Scientist: The target is a bacterial YecR-like lipoprotein, with this sequence: MRFSRTFLGLFSVLLLAACATPTTMSATGGSKADGIVEMSYEYGEFQQPVIDPEQGMASAIQRCKAWDYKKAEPFDGGVATCIIPGGLGGCARMRQTISYQCIN

The starting nanobody, numbered sequentially along its chain, is: QVQLVESGGGLVQTGDSLRLSCAASGRTVSDYAMGWFRQAPGKERELVAAITSTGKYTYYADFAKGRFTISRDNAKNMLYLRMSSLKPEDTAVYYCAATTRGAMGRREDYYDYWGQGTQVTVSS

The predicted pose of the binder on its target:
């Protein structure tokens, strides 16, 4: 009987941990003139998005090839934008955008 | 051929601001991505900031974020670096660079044309 209170306390702390969530990147913008592809993904307040860098790179390369470039590489660490505000100044849904440079 | 000439360097004090300019000649650079690099004594040359040919996209090294601003004026064939809140560790030779690849590379071997550099010295 004494184990239930301690066990419940530990269980409650563990349930607050963010969950790893596999997340797919999609093309959301860019510039043909600059040879830039913007790849984005979204996640909720209590999610840890897990992206596949190879999936993001492959999608960027396909976009670059459609513009008659040959290759792509990431050129920034990304920009996070809050797309749905949460209560009390938080963010309910975040968008992360990574830019890729098209290369000949 | 493209020639790049930097200007605006000099001796300044900690906390000062300074604007570097890079004049391009020989041909228009409006199709070229451009960047600023710096080399401190005894160190390898490192990227400070880069800008795409249209100016729509920029990249900054971590030490430059929030303090430095890269910009360009394609009508005047000019590149700029506005440096604010300067620190002694910003003391370096600053180089203007351009690439024909349409790529805004972060590595110096991405850039085909280089200026001679302008010295920036920040005293305590």
């Amino acid at each position: 009987m004494r184990f239930s209170r301690t066990f419940l306390g530990l269980f409650s702390v563990l349930l607050l941990a963010a969950c790893a969530t596999p997340t797919t990147m999609s093309a959301t913008g860019g510039s043909k003139a600059d040879g830039i592809v913007e790849m984005s993904y979204e996640y909720g307040e209590f999610q840890q998005p897990v992206i596949d860098p190879e999936q993001g790179m492959a999608s960027a390369i396909q976009r670059c090839k459609a513009w008659d470039y040959k290759k792509a590489e990431p050129f920034d660490g990304g920009v996070a934008t809050c797309i749905i505000p949460g209560g009390l100044g938080g963010c309910a849904r975040m968008r992360q955008t990574i830019s890729y440079q098209c290369i000949n | 051929q493209v020639q790049l000439v930097e200007s605006g360097g000099g001796l300044v004090q900690t906390g000062d601001s300074l604007r570097l300019s890079c004049a391009a000649s020989g041909r228009t650079v409006s199709d070229y991505a451009m960047g600023w690099f710096r080399q401190a004594p005894g160190k390898e040359r490192e990227l400070v900031a880069a800008i795409t040919s249209t100016g729509k996209y920029t990249y900054y090294a971590d030490f430059a974020k929030g303090r430095f601003t890269i910009s360009r004026d394609n009508a005047k064939n000019m590149l700029y670096l506005r440096m604010s809140s300067l620190k002694p560790e910003d003391t370096a030779v600053y180089y203007c660079a351009a690439t024909t690849r349409g790529a805004m590379g972060r590595r110096e071997d991405y850039y085909d044309y280089w200026g001679q550099g302008t010295q920036v010295t920040v005293s305590s």

All structures and outcomes here come from computer prediction rather than laboratory measurement.

What does R106L do to complex formation?

Colleague: Complex formation is predicted to be favoured. In the binder's CDR3, Arg106 hydrogen-bonds to the backbone of target Pro74 and rests against target Phe75. Leucine keeps only the Phe75 contact, and binder Tyr57 loses its packing with target Gly30 and Glu38. A nonpolar side chain may suit the aromatic ring well enough to outweigh those losses. This mutant becomes the template, the design that further edits build on.

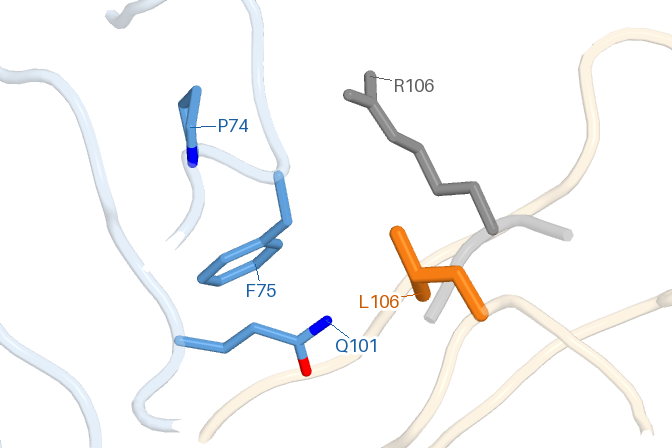
R106L near target Pro74, Phe75 and Gln101, with the old side chain gray, the new one orange and target residues blue. Each close-up shows one of several predicted models, with close polar atoms joined by dashes; the description keeps to bonds found in a majority of the models.

Scientist: Does the R107Y mutant show enhanced affinity over the template?

Colleague: No, predicted affinity is comparable. Arg107, also in CDR3, has no consistent contact with the target, and tyrosine only grazes target Glu73. Little is lost or gained, and the template keeps arginine.

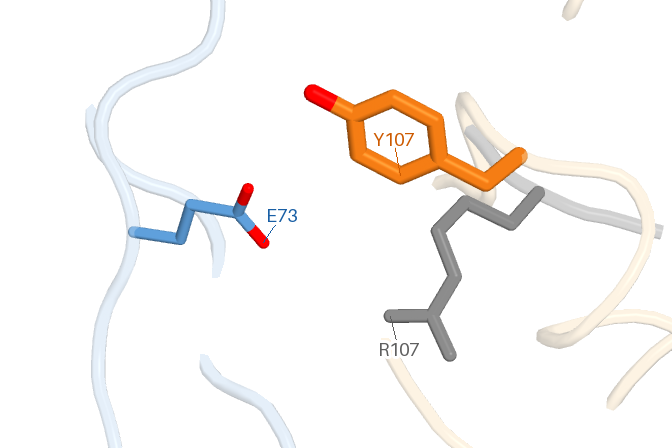
R107Y beside target Glu73.

Scientist: Does S53D reduce binding?

Colleague: Yes, predicted binding falls sharply. Ser53 in CDR2 hydrogen-bonds to Asp34, on a helix of the target. With aspartate, the binder cannot be placed with confidence. Two neighbouring negative charges would repel, which is the likely cause. Serine stays.

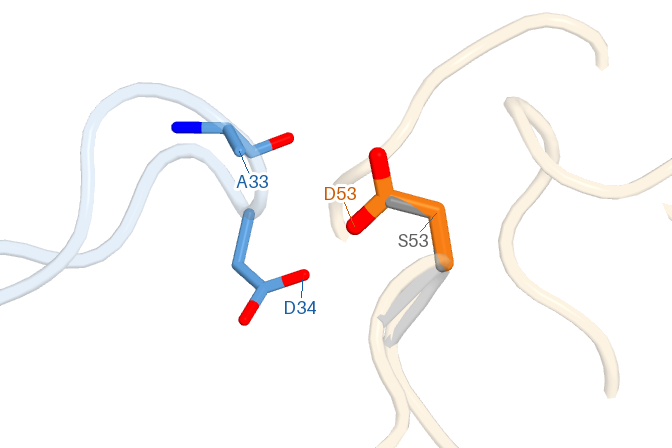
S53D overlaid on the earlier design's pose, with target Ala33 and Asp34.

Scientist: Is the combination of T52N, T54V and G105V neutral for binding?

Colleague: No, it is predicted to be very detrimental. Both CDR2 threonines hydrogen-bond to and lie against target Asp34, and Thr52 also meets target Ile36. Gly105 in CDR3 just brushes target Gln101. The mutant has no reliable binding pose. Disturbing the grip on Asp34 or stiffening CDR3 could be responsible, but the edits can't be separated, and none is kept.

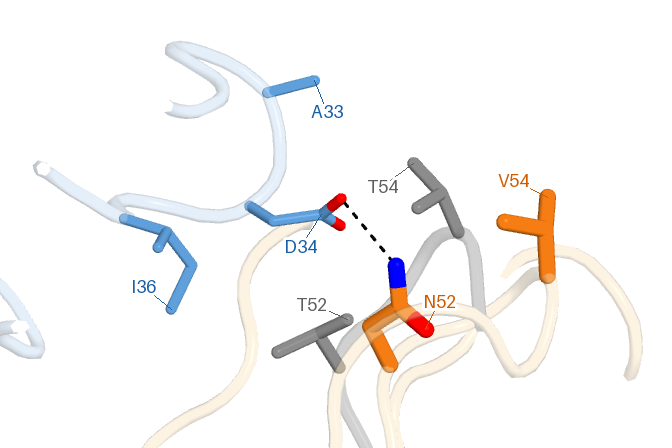
T52N and T54V with target Ala33, Asp34 and Ile36.

Scientist: What is the effect of T54I on complex formation?

Colleague: It is predicted to leave complex formation about the same. Isoleucine gives up threonine's side-chain hydrogen bond to target Asp34, but keeps the backbone bond and the packing, and adds contact with target Ala33. Binder Lys56 and Thr100 gain backbone hydrogen bonds to target Asp34 and Asn104, respectively, and binder Tyr57 regains target Gly30. These gains seem to offset the missing hydroxyl. The template is unchanged.

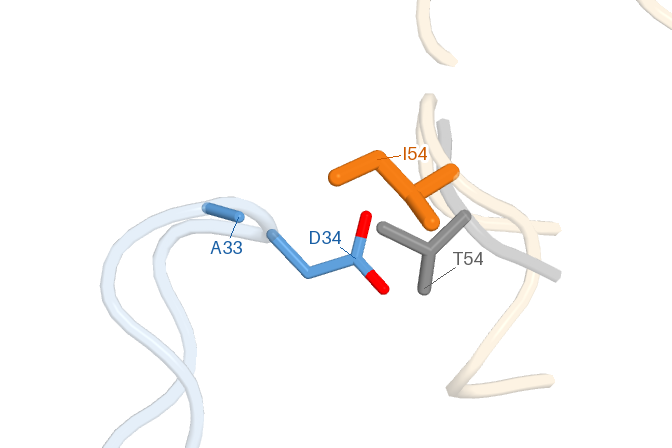
T54I next to target Ala33 and Asp34.

Scientist: Does Y110R enhance affinity?

Colleague: No, the two are comparable in the prediction. Tyr110 in CDR3 hydrogen-bonds to target Glu73 and leans on target Ile103. Arginine swaps both for a salt bridge with Glu73. Meanwhile binder Tyr57 picks up target Phe75, and binder Ala103 loses target Gly35. It looks like an even trade, and tyrosine stays.

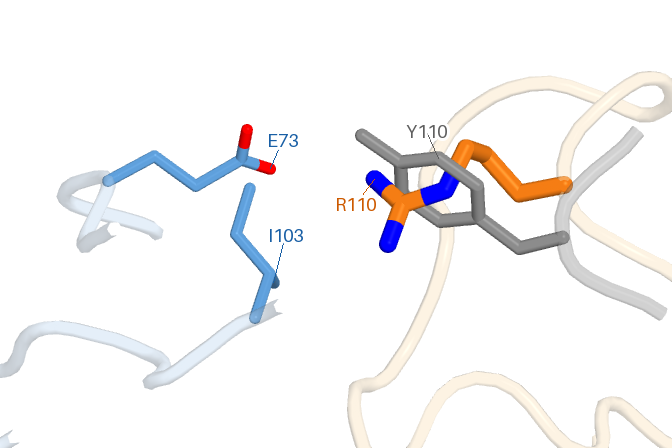
Y110R with target Glu73 and Ile103.

Scientist: Does S53A weaken binding?

Colleague: No, it increases predicted binding. The serine's side-chain hydrogen bond to target Asp34 gives way to one from the alanine backbone, and binder Tyr57 settles against target Glu38 again. A small, uncharged residue may let the main chain approach Asp34 more favourably. S53A joins R106L in the template.

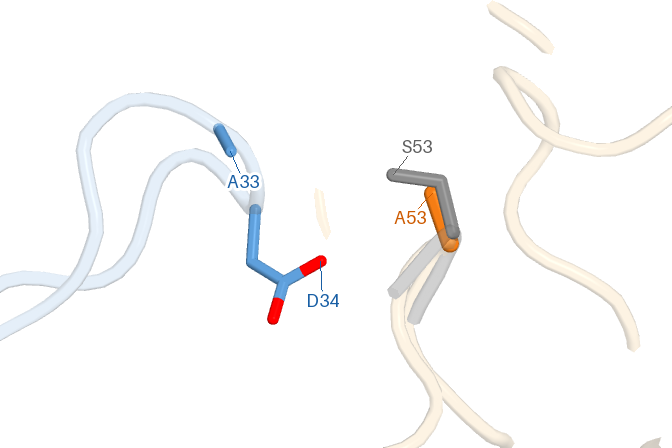
S53A beside target Ala33 and Asp34.

Scientist: Is Y57L a neutral change?

Colleague: No, the prediction is strongly detrimental. Tyr57 in CDR2 spreads across target Asp34, Ile36, Glu38 and Phe75, and hydrogen-bonds to Glu38. With leucine, no dependable complex emerges. The shorter, branched side chain probably cannot cover the surface that a flat ring does. Tyrosine is retained.

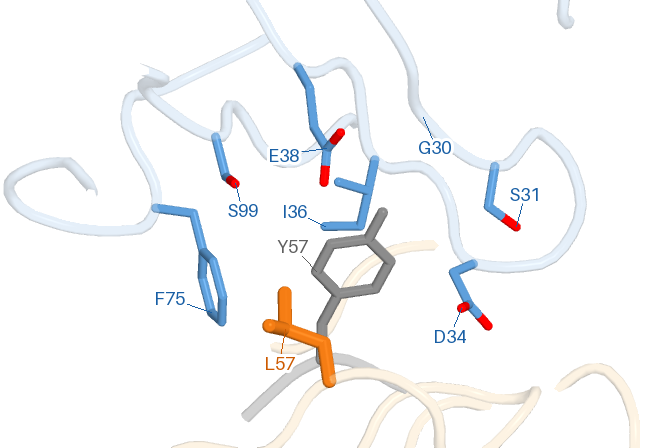
Y57L amid target Gly30, Asp34, Ile36, Glu38 and Phe75.

Scientist: How do T54V, G105V and Y110H together affect complex formation?

Colleague: Complex formation is predicted to be heavily disfavoured. In the template, binder Thr54 bonds to target Asp34, binder Gly105 skims target Gln101, and binder Tyr110 sits against target Ile103. The mutant's pose is too uncertain to give new contacts. Both unfavourable triple mutants share T54V and G105V. Since position 54 accepts isoleucine, I suspect G105V more, though nothing isolates it. The template stands.

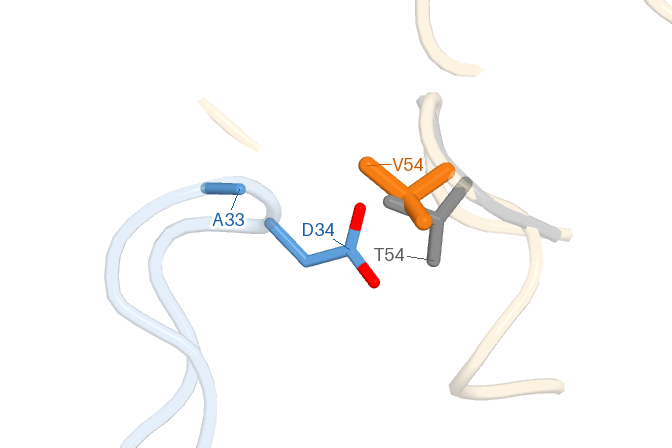
T54V with target Ala33 and Asp34.

Scientist: Does the T54S mutant have higher affinity than the template?

Colleague: No, predicted affinity is diminished. Serine keeps both hydrogen bonds to target Asp34 but loses the packing against it, and binder Ala53 loses its backbone bond to the same residue. Given the isoleucine result, some nonpolar bulk seems to matter more here than the hydroxyl. Threonine offers both, and stays.

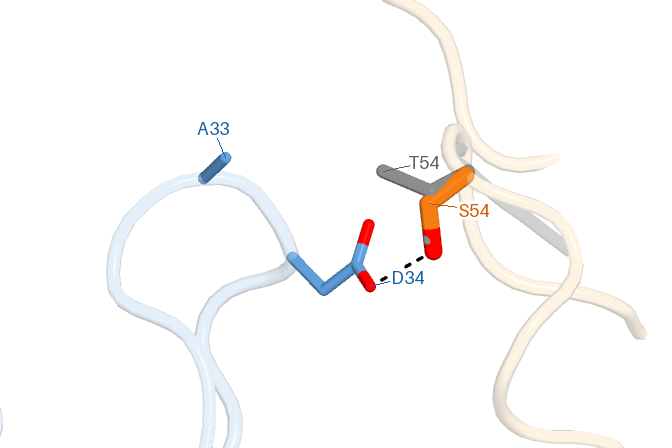
T54S near target Ala33 and Asp34.

Scientist: Does G105N reduce binding?

Colleague: Yes, it is predicted to. Glycine hardly meets target Gln101, and asparagine makes only glancing contact with that residue and target Ile103. Nearby, binder Ala103 loses its packing on Gln101. The loop may need glycine's small size or backbone freedom, which would also fit the mutants containing G105V. The edit is dropped.

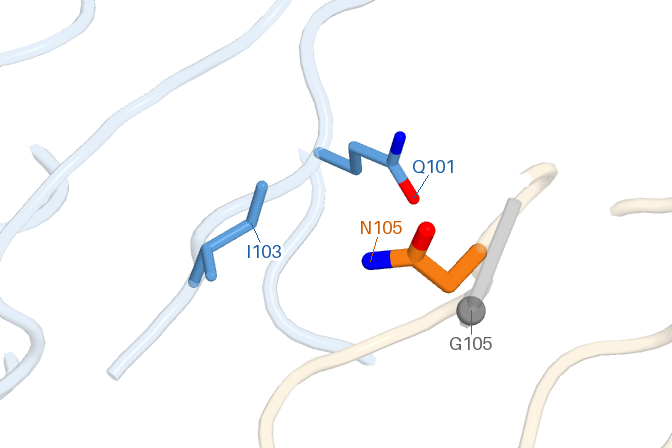
G105N with target Gln101 and Ile103.

Scientist: Is Y110F neutral as far as binding goes?

Colleague: No, it is predicted to be detrimental. In this template, Tyr110 rests on target Ile103, whereas phenylalanine holds no lasting contact. Only a hydroxyl is removed, so a polar tip may help position this side chain near target Glu73. That would fit arginine being tolerated. Tyrosine remains.

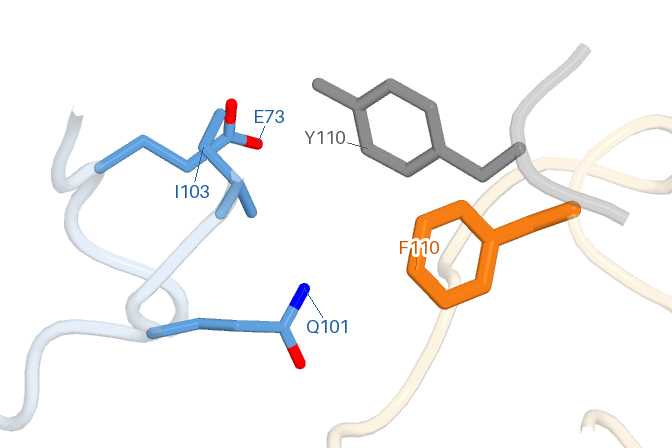
Y110F near target Glu73, Gln101 and Ile103.

Scientist: What does Y57F do to complex formation?

Colleague: Complex formation is predicted to be essentially unaffected. Phenylalanine loses tyrosine's contacts with target Glu38 and Phe75, including the hydrogen bond. It keeps target Asp34 and Ile36 and adds target Gly30 and Ser31, while binder Ala103 loses Ile36. Set beside leucine, this suggests that the ring matters more than its hydroxyl. The template keeps tyrosine.

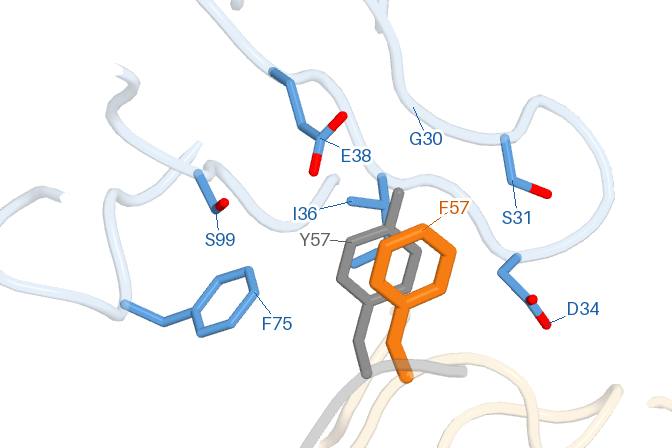
Y57F among target Gly30, Ser31, Asp34, Ile36, Glu38 and Phe75.

Scientist: Does M104K give enhanced affinity?

Colleague: Yes, predicted affinity is enhanced. Met104 in CDR3 touches target Phe75 and makes a backbone hydrogen bond to target Gln101, while lysine simply lies against Gln101. Binder Thr52 gains Phe75, but binder Ala103 loses its packing with target Ile36 and Gln101 and its backbone bond with target Cys102. The contacts don't explain the gain. A positive charge might suit the acidic residues around this site, though no salt bridge appears. M104K enters the template.

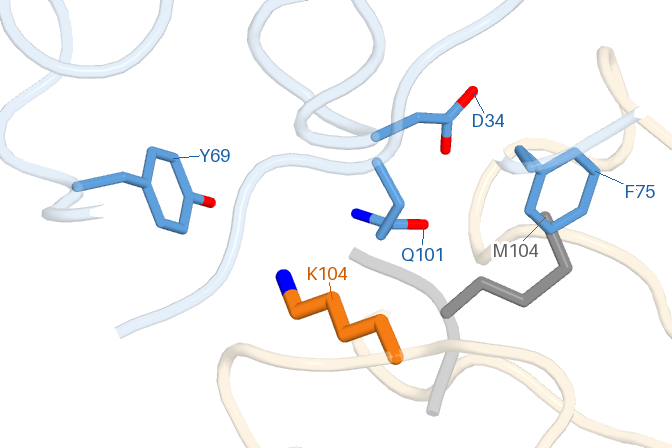
M104K with target Asp34, Tyr69, Phe75 and Gln101.

Scientist: Does K104Y then lower binding?

Colleague: Yes, modelled binding is reduced. Tyrosine leaves lysine's partner, target Gln101, to hydrogen-bond with target Glu73 and press against Glu73 and target Ile103. New contacts evidently don't guarantee improvement. Methionine and tyrosine both fare worse than lysine, so its charge, combined with a flexible chain, may be what helps. Lysine stays.

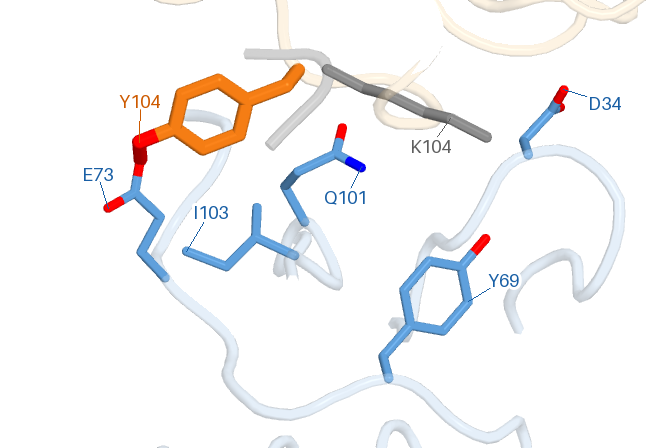
K104Y near target Glu73, Gln101 and Ile103.

Scientist: Are T52I, Y57R and Y110F neutral in combination?

Colleague: No, they are predicted to be highly detrimental. Binder Thr52 hydrogen-bonds to target Asp34, and shares target Ile36 and Phe75 with the ring of binder Tyr57. Binder Tyr110 now only brushes target Glu73. The mutant finds no convincing pose. It removes a hydroxyl at Asp34 and the ring at 57, and includes Y110F, which is unfavourable alone on an earlier template. Any of these could contribute, and all are discarded.

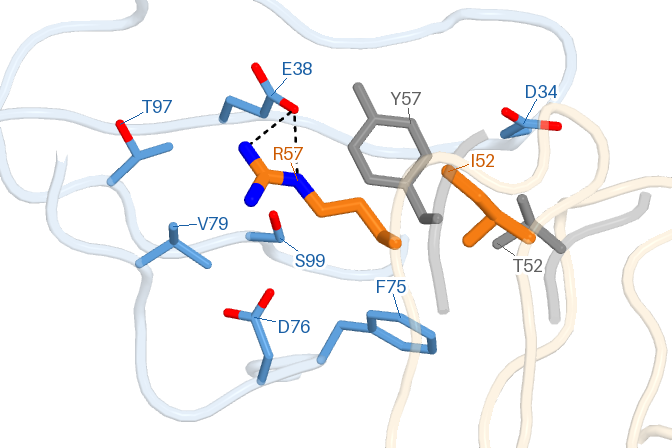
Y57R and T52I with target Asp34, Glu38 and Phe75.

Scientist: How does complex formation respond to Y57F, A103S and Y110V?

Colleague: It is predicted to be strongly disfavoured. Binder Phe57 covers target Gly30, Asp34, Ile36 and Glu38, but lacks tyrosine's Glu38 hydrogen bond and its contact with target Phe75. Binder Ser103 is as marginal as alanine, grazing target Gln101 and Ile103 instead of Gln101 and Asn104. Binder Val110 loses tyrosine's faint contact with target Glu73. Y57F alone is neutral on an earlier template, which points to the other edits or the combination, but these modest changes don't account for so large a drop. None is carried forward.

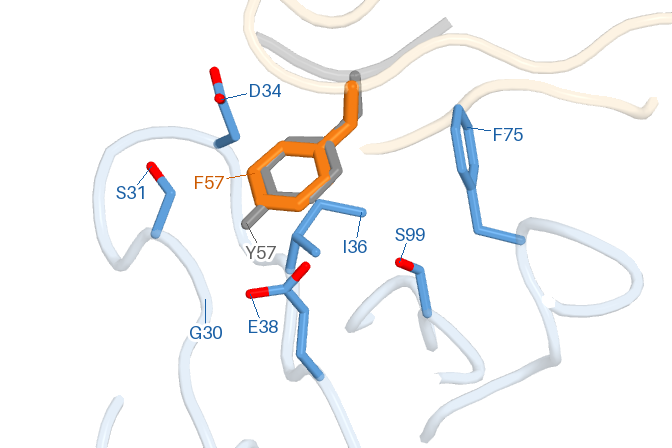
Y57F with target Gly30, Asp34, Ile36, Glu38 and Phe75.

Scientist: Does the mutant with Y32D, A103P and D109E show enhanced affinity?

Colleague: Yes, it is enhanced in the prediction. Binder positions 32 in CDR1 and 109 in CDR3 have no persistent target contact before or after. Binder Ala103 lightly touches target Gln101 and Asn104, and proline just Asn104. The contacts offer no explanation. Proline might steady the loop, but no single edit can take the credit. All three enter the template.

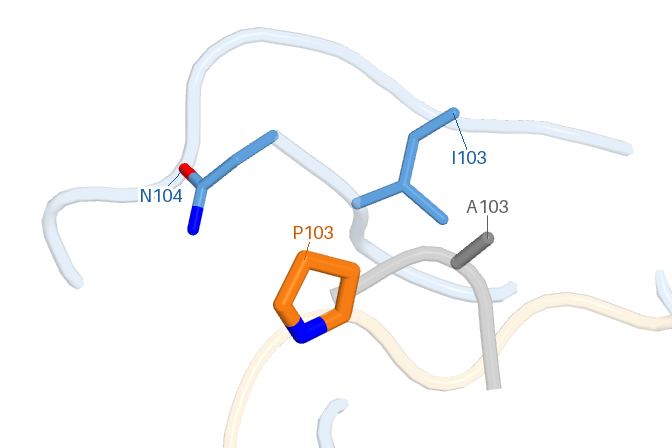
A103P beside target Ile103 and Asn104.

Scientist: Do T52N, T54P and Y57P reduce binding?

Colleague: Yes, predicted binding drops steeply. Binder Thr52 and Thr54 hold target Asp34, while binder Tyr57 spans target Gly30, Ile36, Glu38 and Phe75. The mutant cannot be positioned reliably. Proline has no backbone NH to donate to Asp34, the aromatic ring is gone, and two prolines could distort CDR2. Their separate effects are unknown, and the template is kept.

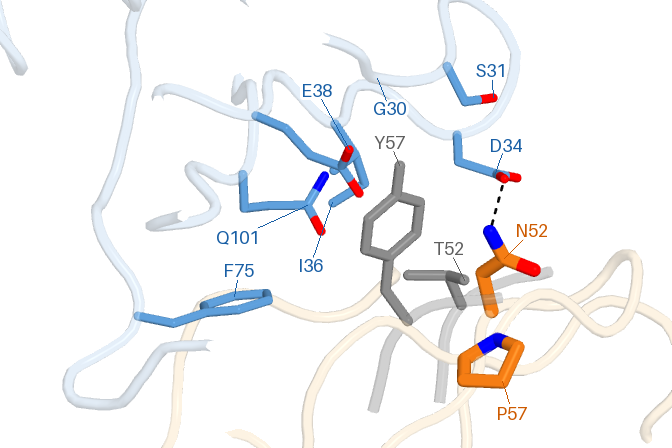
Y57P and T52N with target Gly30, Asp34, Ile36, Glu38 and Phe75.

Scientist: Which design is best overall?

Colleague: The one carrying Y32D, S53A, A103P, M104K, R106L and D109E. It is predicted to bind far better than the starting nanobody, with moderate confidence in the modelled interface. Its sequence is: QVQLVESGGGLVQTGDSLRLSCAASGRTVSDDAMGWFRQAPGKERELVAAITATGKYTYYADFAKGRFTISRDNAKNMLYLRMSSLKPEDTAVYYCAATTRGPKGLREEYYDYWGQGTQVTVSS

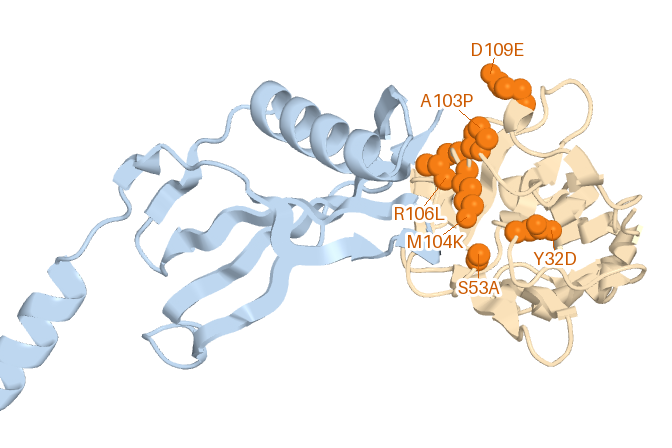
The final complex, with the target pale blue, the binder pale orange and side chains that differ from the start as orange spheres.

Scientist: So what does this target want from a binder?

Colleague: The predictions favour a CDR2 that surrounds target Asp34 with hydrogen-bond donors. That means keeping Thr52, a small uncharged residue such as alanine at 53, and a side chain with some bulk at 54, either threonine or isoleucine. Binder position 57 needs an aromatic ring over target Ile36 and its neighbours, with tyrosine also bonding to target Glu38. Target Phe75 takes nonpolar contact from binder Thr52, Tyr57, Tyr59 and Leu106.

In CDR3, they favour lysine at 104 against target Gln101, glycine at 105, and a hydrogen-bond donor at 110 near target Glu73. In the final model, binder Tyr110 hydrogen-bonds to Glu73 and binder Arg107 forms a salt bridge with it.

They argue against a negative charge at binder position 53, trimming 54 to serine, losing the ring at 57, adding a side chain at 105, placing tyrosine at 104, or leaving 110 purely nonpolar.